# Designing a minibinder against a glycosyl transferase domain

The target is a glycosyl transferase family 28 C-terminal domain-containing protein from a Marinimicrobia bacterium. Its binding site is mostly helical, with nonpolar patches bordered by polar side chains and loops. All structures and outcomes described here are computed predictions rather than experimental measurements.

Target sequence: MTAANTFDLDGHNKTLFVFGGSQGSEALNQCVAGMIGHFDTISVLWQTGKHNVEKYKQYESKTVRVLPFIDDMKSAYALSDLVFSRSGALTIAELTACGLPSILVPFPSAAADHQTHNARSLADAGAAEMVPESELDTDIMSGKISTLIHNENALNEMAVKSKRLGKPDAAKVIVNKILEQVRA

Starting binder, a three-helix design of 68 residues: MLDFFEGIRPLREFVDEIEDPEEREYLLGLLSEFLGGLPDPNNPNPDEDDFMRRFRRKYREYRRRKRQ

Co-folded model of the target and the binder:
């Protein structure tokens, strides 16, 4: 069973994975909704979050799969050629563990601006591109995504650099220690 | 043997179940200090103990303030 079959998507296209975190991101959703009609030869796996999925179901097609939530994140990342997402710590750990290229849109949280620091760190390493939320524009982003996702050399370079940032063994060790603290 | 996603899943589930968005972002911010870092060939074993000491202190203090 291929990852494309898991999500009922065409496995011959490059796949864009849109992931705004488990709760979804309306900023990403609105941008993607404006981009879908401009895509050619791109499959889209689109996690919208549970609260707003119904308004985006109209975009489902043979090349676009719209889901409120994804339980099997391993398969989603395995299908993905480029990830369009927020830059939370867990997402970054997953992207770098998988060695995936990404376009990261930090959540403009007031607290320590950690998502911007995460995205900038990956961008400085050549593992991702960072786009501030205030600069999201559907025409610009559709062009950026279409150009990047079909540029095999650029994707491969970003993937290698992303993989180099990964700490999958250290992350696993820390997880249990963190859970002991938060559940105490 | 144990794949990365099996190892991180319980933490992702815990974070996803936090109802207060401010608390969720605070925890993610603390996690960024370690999970967002870059591998360093001259220091291939990052200071997990130092991170865990800081994490325990900050998270305990955050929870105490939240209860007030």
């Amino acid at each position: 069973m291929t990852a494309a079959n898991t999500f009922d998507l065409d496995g011959h296209n490059k796949t864009l994975f849109v992931f705004g975190g488990s709760q979804g991101s309306e900023a990403l959703n609105q941008c993607v909704a404006g981009m879908i009609g401009h895509f050619d030869t791109i499959s889209v796996l689109w996690q919208t979050g549970k609260h707003n999925v119904e308004k985006y179901k109209q975009y489902e097609s043979k090349t676009v799969r719209v889901l409120p939530f994804i339980d099997d994140m391993k398969s989603a990342y395995a299908l993905s050629d480029l990830v369009f997402s927020r830059s939370g710590a867990l997402t970054i750990a997953e992207l770098t563990a998988c060695g995936l290229p990404s376009i990261l849109v930090p959540f403009p949280s007031a607290a320590a601006d950690h998502q911007t620091h995460n995205a900038r760190s990956l961008a400085d390493a050549g593992a991702a591109e960072m786009v501030p939320e205030s600069e999201l524009d559907t025409d610009i982003m559709s062009g950026k995504i279409s150009t990047l996702i079909h540029n095999e050399n650029a994707l491969n370079e970003m993937a290698v650099k992303s993989k180099r940032l990964g700490k999958p063994d250290a992350a696993k060790v820390i997880v249990n220690k963190i859970l002991e603290q938060v559940r105490a | 043997m144990l794949d990365f996603f099996e190892g991180i899943r319980p933490l992702r589930e815990f974070v996803d179940e936090i109802e207060d968005p401010e608390e969720r972002e605070y925890l993610l911010g603390l996690l960024s200090e370690f999970l967002g870092g870059l591998p360093d060939p001259n220091n291939p074993n990052p200071d997990e103990d130092d991170f865990m000491r800081r994490f325990r202190r900050k998270y305990r203090e955050y929870r105490r303030r939240k209860r007030q």

Each round alters the parent sequence, meaning the best design so far, and is judged against it.

## Helix 2 and the flanking helices

The first round makes S32G in binder helix 2, where the serine hydrogen-bonds to target H114 and N118. Modelled in complex with the target, the variant is seemingly a weaker binder, and it is set aside. Glycine only grazes target A89 and N118, and binder P10 loses target L179. The missing hydroxyl probably matters in this background.

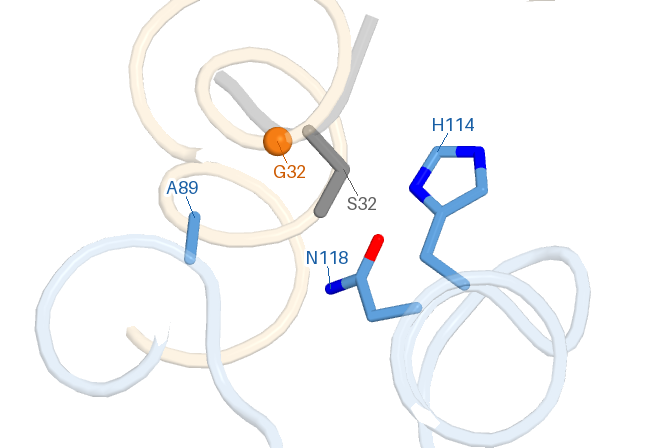
S32G, with the old side chain in gray, the new residue in orange, and target A89, H114 and N118 in blue. These views use one predicted model apiece and draw its polar contacts as dashes; a bond that most other predictions lack is treated as absent in the text.

Round 2 tests L28K, replacing a helix 2 leucine that rests on target L90. For binding to the target, the change is predicted to be detrimental, so leucine stays. The lysine merely brushes target A89 and H114, and binder L35 loses target A93. New contacts from binder E25 and L38 apparently do not compensate for placing a charge where a nonpolar side chain sat.

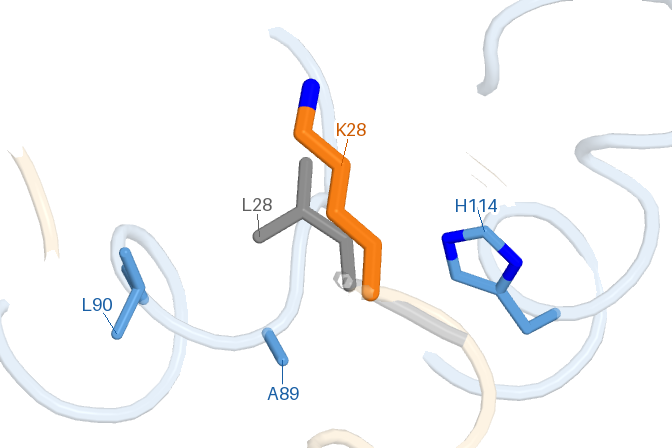
L28K with target A89, L90 and H114.

Round 3 combines G29S/F55Y. Binder G29 lightly touches target H114, while F55, in helix 3, lies against target I178, Q181 and V182. The variant shows far poorer predicted binding and is discarded. It cannot be placed reliably on the target, so its contacts are unknown. Either added hydroxyl might crowd the interface, but their effects cannot be separated.

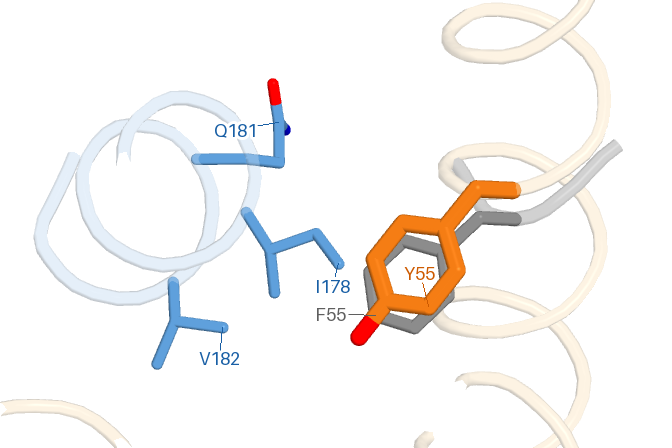
F55Y with target I178, Q181 and V182.

Round 4 introduces L35F at a helix 2 position that contacts target A93 and A171. The takeaway is that predicted binding improves, and L35F enters the parent sequence. The ring keeps those partners and adds target A89 and I174, suggesting that the small alanines leave room that leucine did not fill. Elsewhere, binder M1 reaches target A97, and binder D3 forms a salt bridge with target K172.

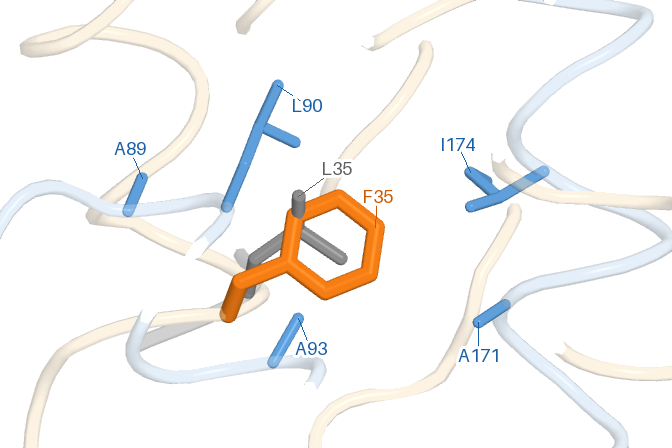
L35F with target A89, L90, A93, A171 and I174.

Round 5 makes F5E/M52F. In helix 1, F5 sits among target M73, K74, Y77, E94 and C98; in helix 3, M52 meets target I174, K177 and I178. The modelled variant appears to be a weaker binder and is not kept. Binder E5 retains only target K74, F52 exchanges target I178 for Q181, and the recent gains at binder M1 and D3 disappear. Replacing a well-packed ring with an acid near target E94 is a plausible cause, although M52F may contribute.

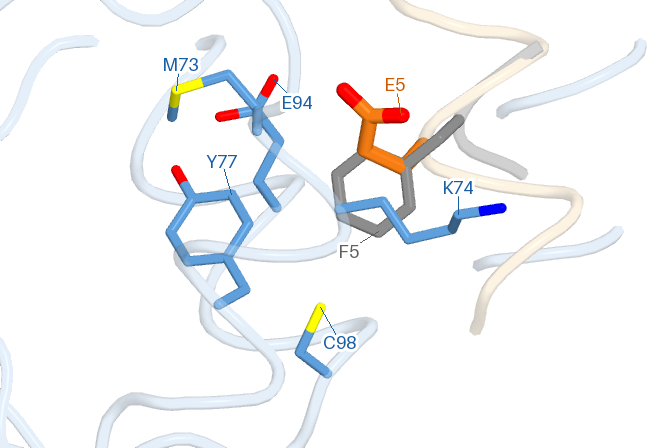
F5E with target M73, K74, Y77, E94 and C98.

## The middle and end of helix 2

Round 6 repeats S32G, now alongside F35, in a parent sequence whose serine hydrogen-bonds only to target N118. The change is predicted to be roughly neutral for binding and is not adopted. Glycine again skims target A89 and N118. Binder P39 gains target L165, while binder D3 and F35 lose target K172 and I174, respectively. The serine may matter less than in round 1 because its bond to target H114 is already absent.

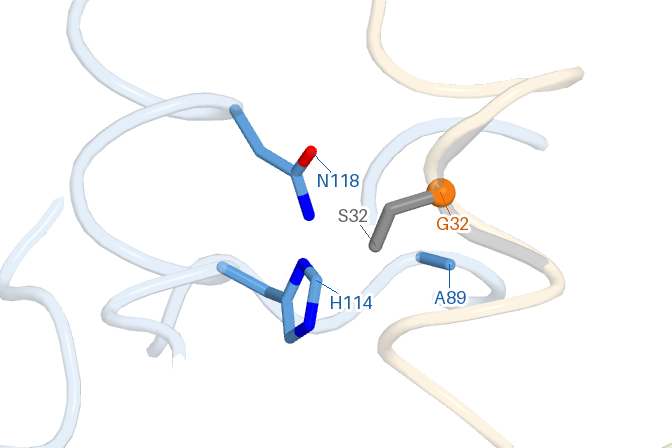
S32G with target A89, H114 and N118.

Round 7 tests F34Y, on a helix 2 ring that lies against target K167, A170 and I174. The variant shows better predicted binding and becomes the parent sequence. Tyrosine keeps the same partners, while binder F14 gains target R183, binder E25 gains target A111 and A112, and binder M1 loses target A97. A hydroxyl may suit the polar edge near target K167, but no new hydrogen bond appears to explain the gain.

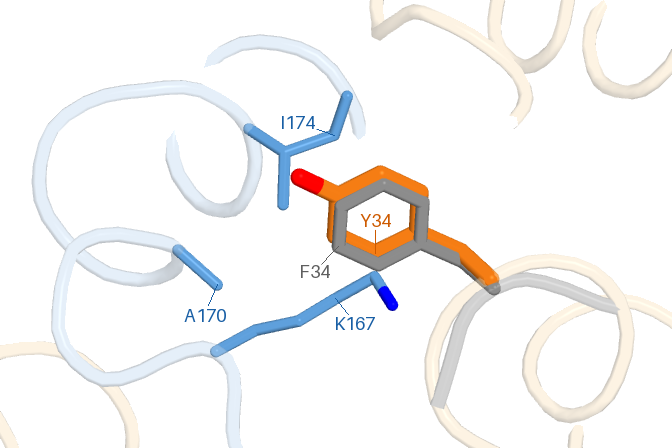
F34Y with target K167, A170 and I174.

Round 8 applies G7E/R12T/S32T/G36N. In helix 1, G7 grazes target A171 and V175, and R12 lies on target L90 while forming a salt bridge with E94. In helix 2, S32 again hydrogen-bonds to target H114 and N118, and G36 skims target I92 and N118. Here predicted binding deteriorates sharply, and the set is rejected. No dependable arrangement of the complex emerges. Loss of the salt bridge and crowding at the former glycines are both possible causes.

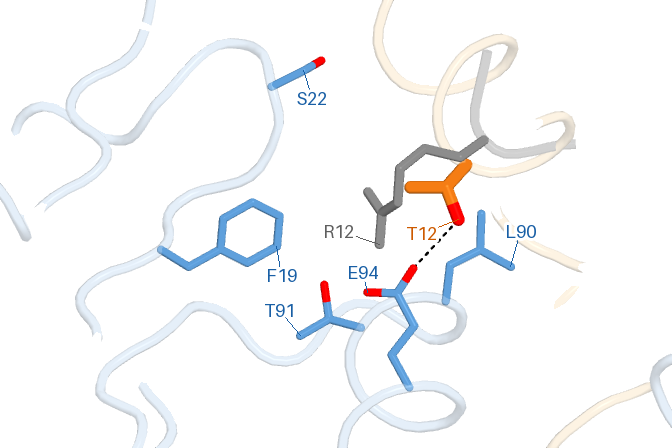
R12T with target F19, S22, L90, T91 and E94.

Round 9 brings together P10L/E23L/S32G/P39V. Binder P10 just reaches target L179, binder S32 bonds to target H114 and N118, and binder E23 and P39 have no lasting contact. As modelled, the variant is seemingly a stronger binder, and all four changes are carried forward. Binder L10 now rests on target L179, and V39 on target I92 and T96, while L23 stays clear and G32 makes only glancing contact. Binder M1 meets target K172 and N176, and binder L2 makes a backbone hydrogen bond to the latter, although binder F4 and F14 shed some contacts. The new nonpolar packing may outweigh the lost serine bonds, but no single change can be credited.

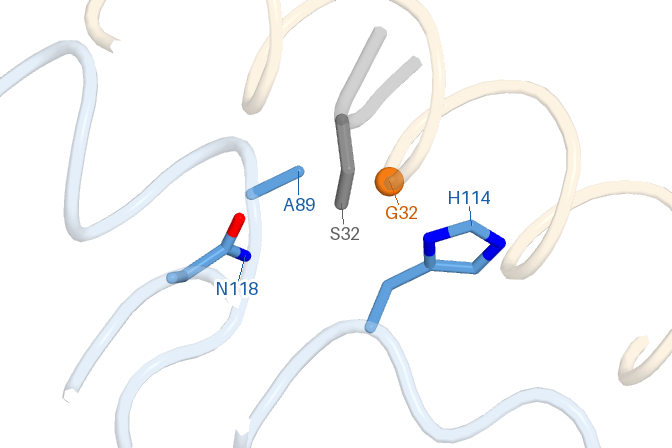
S32G beside target A89, H114 and N118.

## Outlying positions and the start of helix 1

Round 10 makes R63Q in helix 3, where the arginine has no persistent contact with the target. The change is computed to be detrimental to binding, and arginine is retained. Glutamine also stays clear, yet the binder shifts: its M1 and L2 lose their contacts, while its F4, I8 and L10 gain target P168, A171 and V175, respectively. Local contacts do not explain this result.

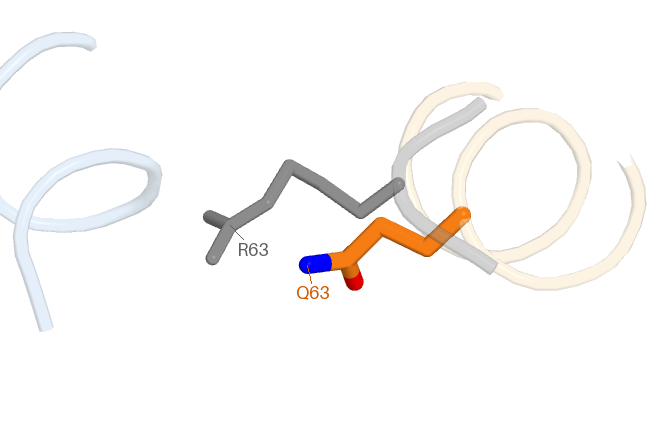
R63Q, with the old binder laid onto the new pose and no target residue near enough to draw.

Round 11 tests F4Y/G7I/L31Y/V39W. Binder F4 nestles among target A93, E94, A97, A171 and K172, and V39 contacts target I92 and T96. Binder G7 only brushes target V175 and L179, as L31 does target A89 and I178. The variant shows far poorer predicted binding and is dropped. Nevertheless, every new side chain finds partners: Y4 hydrogen-bonds to the backbone of target A93, I7 meets target K172 and V175, Y31 meets target L90, and W39 spreads over a patch including target I92, L122 and L165. Meanwhile, binder M1 and L2 lose target N176, and binder F55 loses target V182. The combined bulk may prevent the helices from seating well.

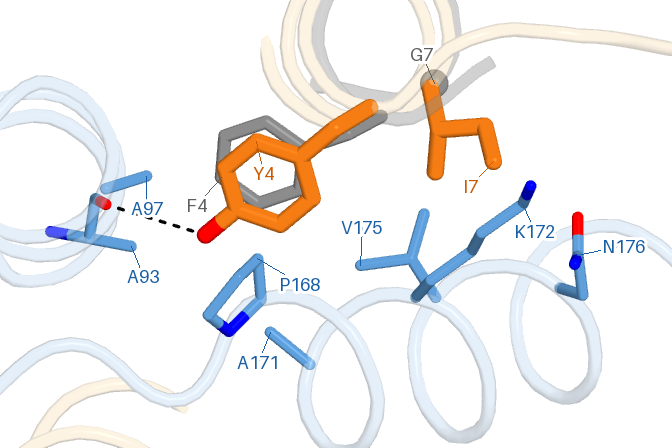
F4Y/G7I with target A93, A97, P168, A171, K172, V175 and N176.

Round 12 introduces R24K/K58W, in helices 2 and 3, where neither residue steadily touches the target. The upshot is that predicted binding improves, and both changes join the parent sequence. Neither new side chain engages the target. Binder F4 regains target P168, while binder F55 loses target V182 and binder R56 loses a hydrogen bond to target Q181. These contacts offer no clear explanation, and an effect within the binder itself remains conjecture.

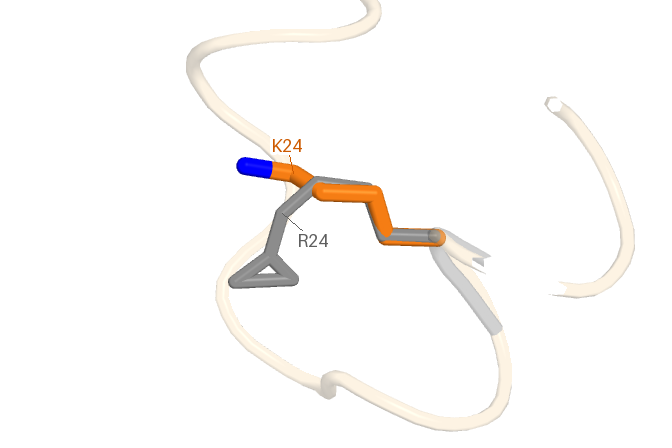
R24K, with no target residue close enough to be shown.

Round 13 applies D3P/I8L/G36Y/E48Y. Binder D3 and G36 lightly touch target K172 and N118, respectively, and binder I8 rests on target L90 and E94. In helix 3, E48 lies against target I174 and forms a salt bridge with target K177. In the modelled complex this variant seems a weaker binder, so the parent sequence stands. Binder P3 and Y36 remain marginal, L8 loses target L90, and Y48 contacts target V173, I174 and K177 without the charge pairing. Binder D40 also loses a hydrogen bond to target H117. Any of these losses could contribute.

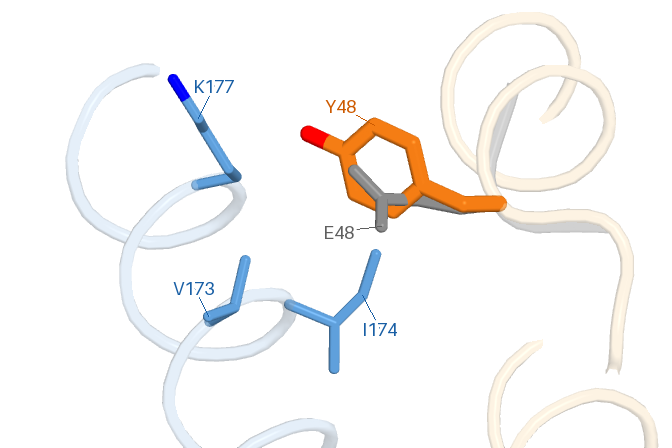
E48Y with target V173, I174 and K177.

Round 14 makes F4Y/F14I/G32Y/V39Y. Binder F4 occupies its pocket around target A93, A97 and P168, and F14 touches target V182. Binder G32 skims target A89, H114 and N118, and V39 meets target I92, T96 and L165. The combination is predicted to be severely detrimental to binding and is discarded. The model finds no trustworthy placement for it. Tyrosine may be too large at one or more of these positions; F4Y also appears in round 11, but is never tested alone.

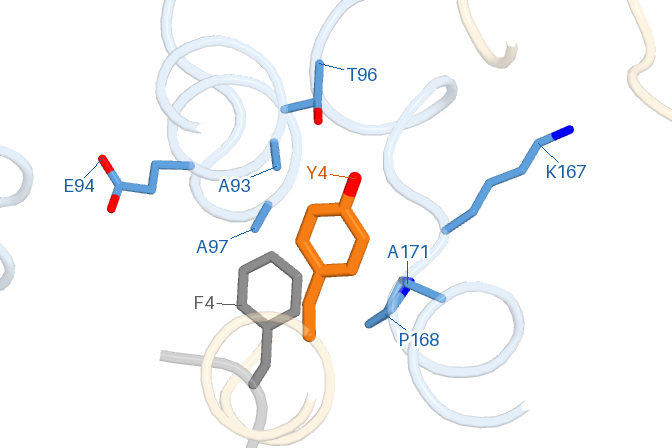
F4Y with target A93, E94, T96, A97, K167, P168 and A171.

## Along the target's C-terminal helix

Round 15 tests L2Y in the binder's opening loop, where the residue makes a backbone hydrogen bond to target N176. The variant shows essentially unchanged predicted binding, and leucine stays. Tyrosine keeps that bond, lies against target N176, L179 and R183, and hydrogen-bonds to R183, while binder R56 loses target Q181. Extra contacts from a possibly mobile terminus may be worth little.

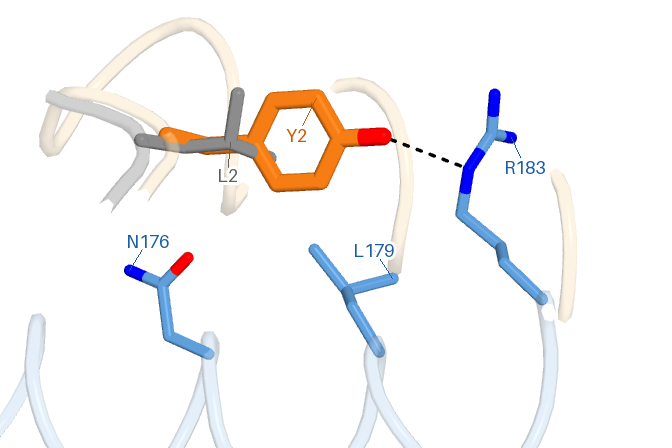
L2Y with target N176, L179 and R183.

Round 16 introduces L38Q near the end of helix 2. The leucine sits against target K167, A170 and A171 and makes a backbone hydrogen bond to K167. In this case predicted binding deteriorates, and the change is rejected. Glutamine leaves that patch and only grazes target H117, N118 and S121. The binder shifts, and its N-terminus releases target K172 and N176. A polar amide is probably a poor substitute for leucine against the alanines.

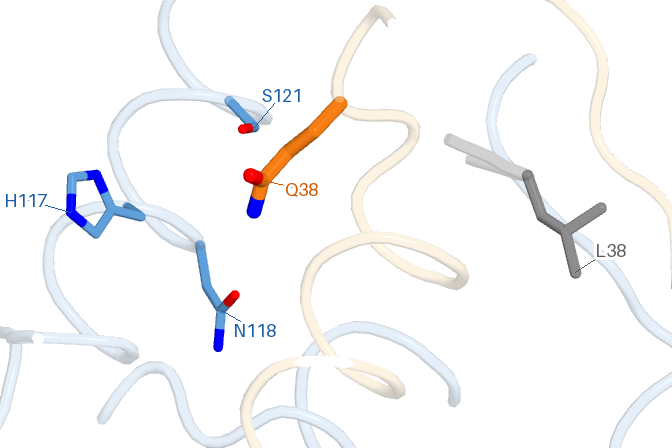
L38Q, with the old binder laid onto the new pose, beside target H117, N118 and S121.

Round 17 makes L10A, shortening the helix 1 side chain that rests on target L179. The modelled variant is seemingly no different as a binder, and the parent sequence is retained. Alanine still reaches target L179, and binder R9 gains a salt bridge with target D71. The bulk of leucine therefore seems dispensable; if position 10 helped in round 9, removing a helix-disrupting proline may be the reason.

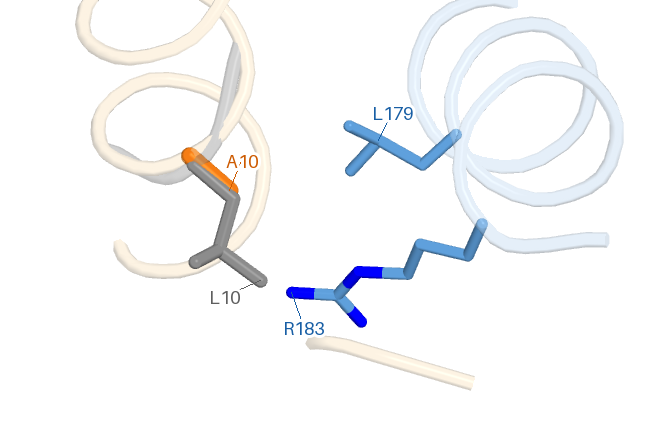
L10A with target L179 and R183.

## The interface as a whole

The best design is the one reached in round 12. It carries P10L/E23L/R24K/S32G/F34Y/L35F/P39V/K58W and is predicted to bind far better than the starting binder, with a confidently modelled interface.

Final sequence: MLDFFEGIRLLREFVDEIEDPELKEYLLGLLGEYFGGLVDPNNPNPDEDDFMRRFRRWYREYRRRKRQ

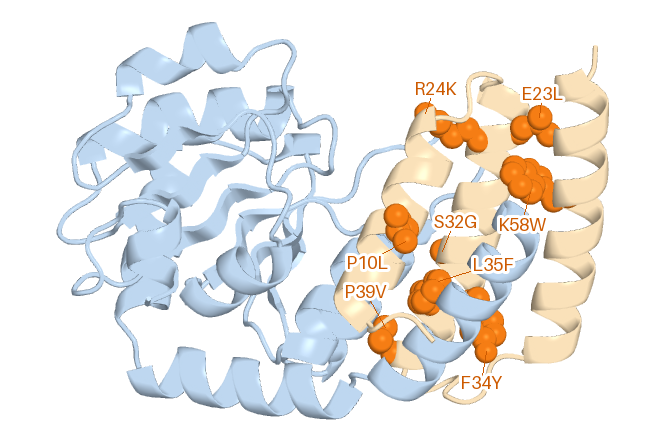
The final complex, with the target in pale blue, the binder in pale orange, and side chains that differ from the start as orange spheres.

The predictions favor a binder that covers the nonpolar surface formed by target A89, L90, A93 and the C-terminal helix. The clearest evidence comes from single changes in binder helix 2: phenylalanine is preferred to leucine at 35, tyrosine to phenylalanine at 34, and leucine to the polar replacements tried at 28 and 38. Valine at binder position 39 fits against target I92, T96 and L165, although its contribution is not isolated.

The flanking helices complete the modelled interface. Binder F4 and F5 place rings near target A97 and Y77, binder I8 and L11 cover target L90, and binder F51, M52, F55 and Y59 follow the target helix from I174 to V182. Salt bridges join binder R12 to target E94 and binder E48 to target K177. Variants lacking either are predicted to bind less well, though they also carry other changes.

The predictions disfavor charged or polar side chains on the nonpolar patches, as well as several enlargements at once within the interface. Binder positions 2 and 10 tolerate the alternatives tried singly, the value of serine at 32 depends on the surrounding sequence, and even a remote position such as 63 cannot be assumed free to vary. Overall, they favor nonpolar side chains sized to the available space, with complementary charges at the edges, over simply adding contacts.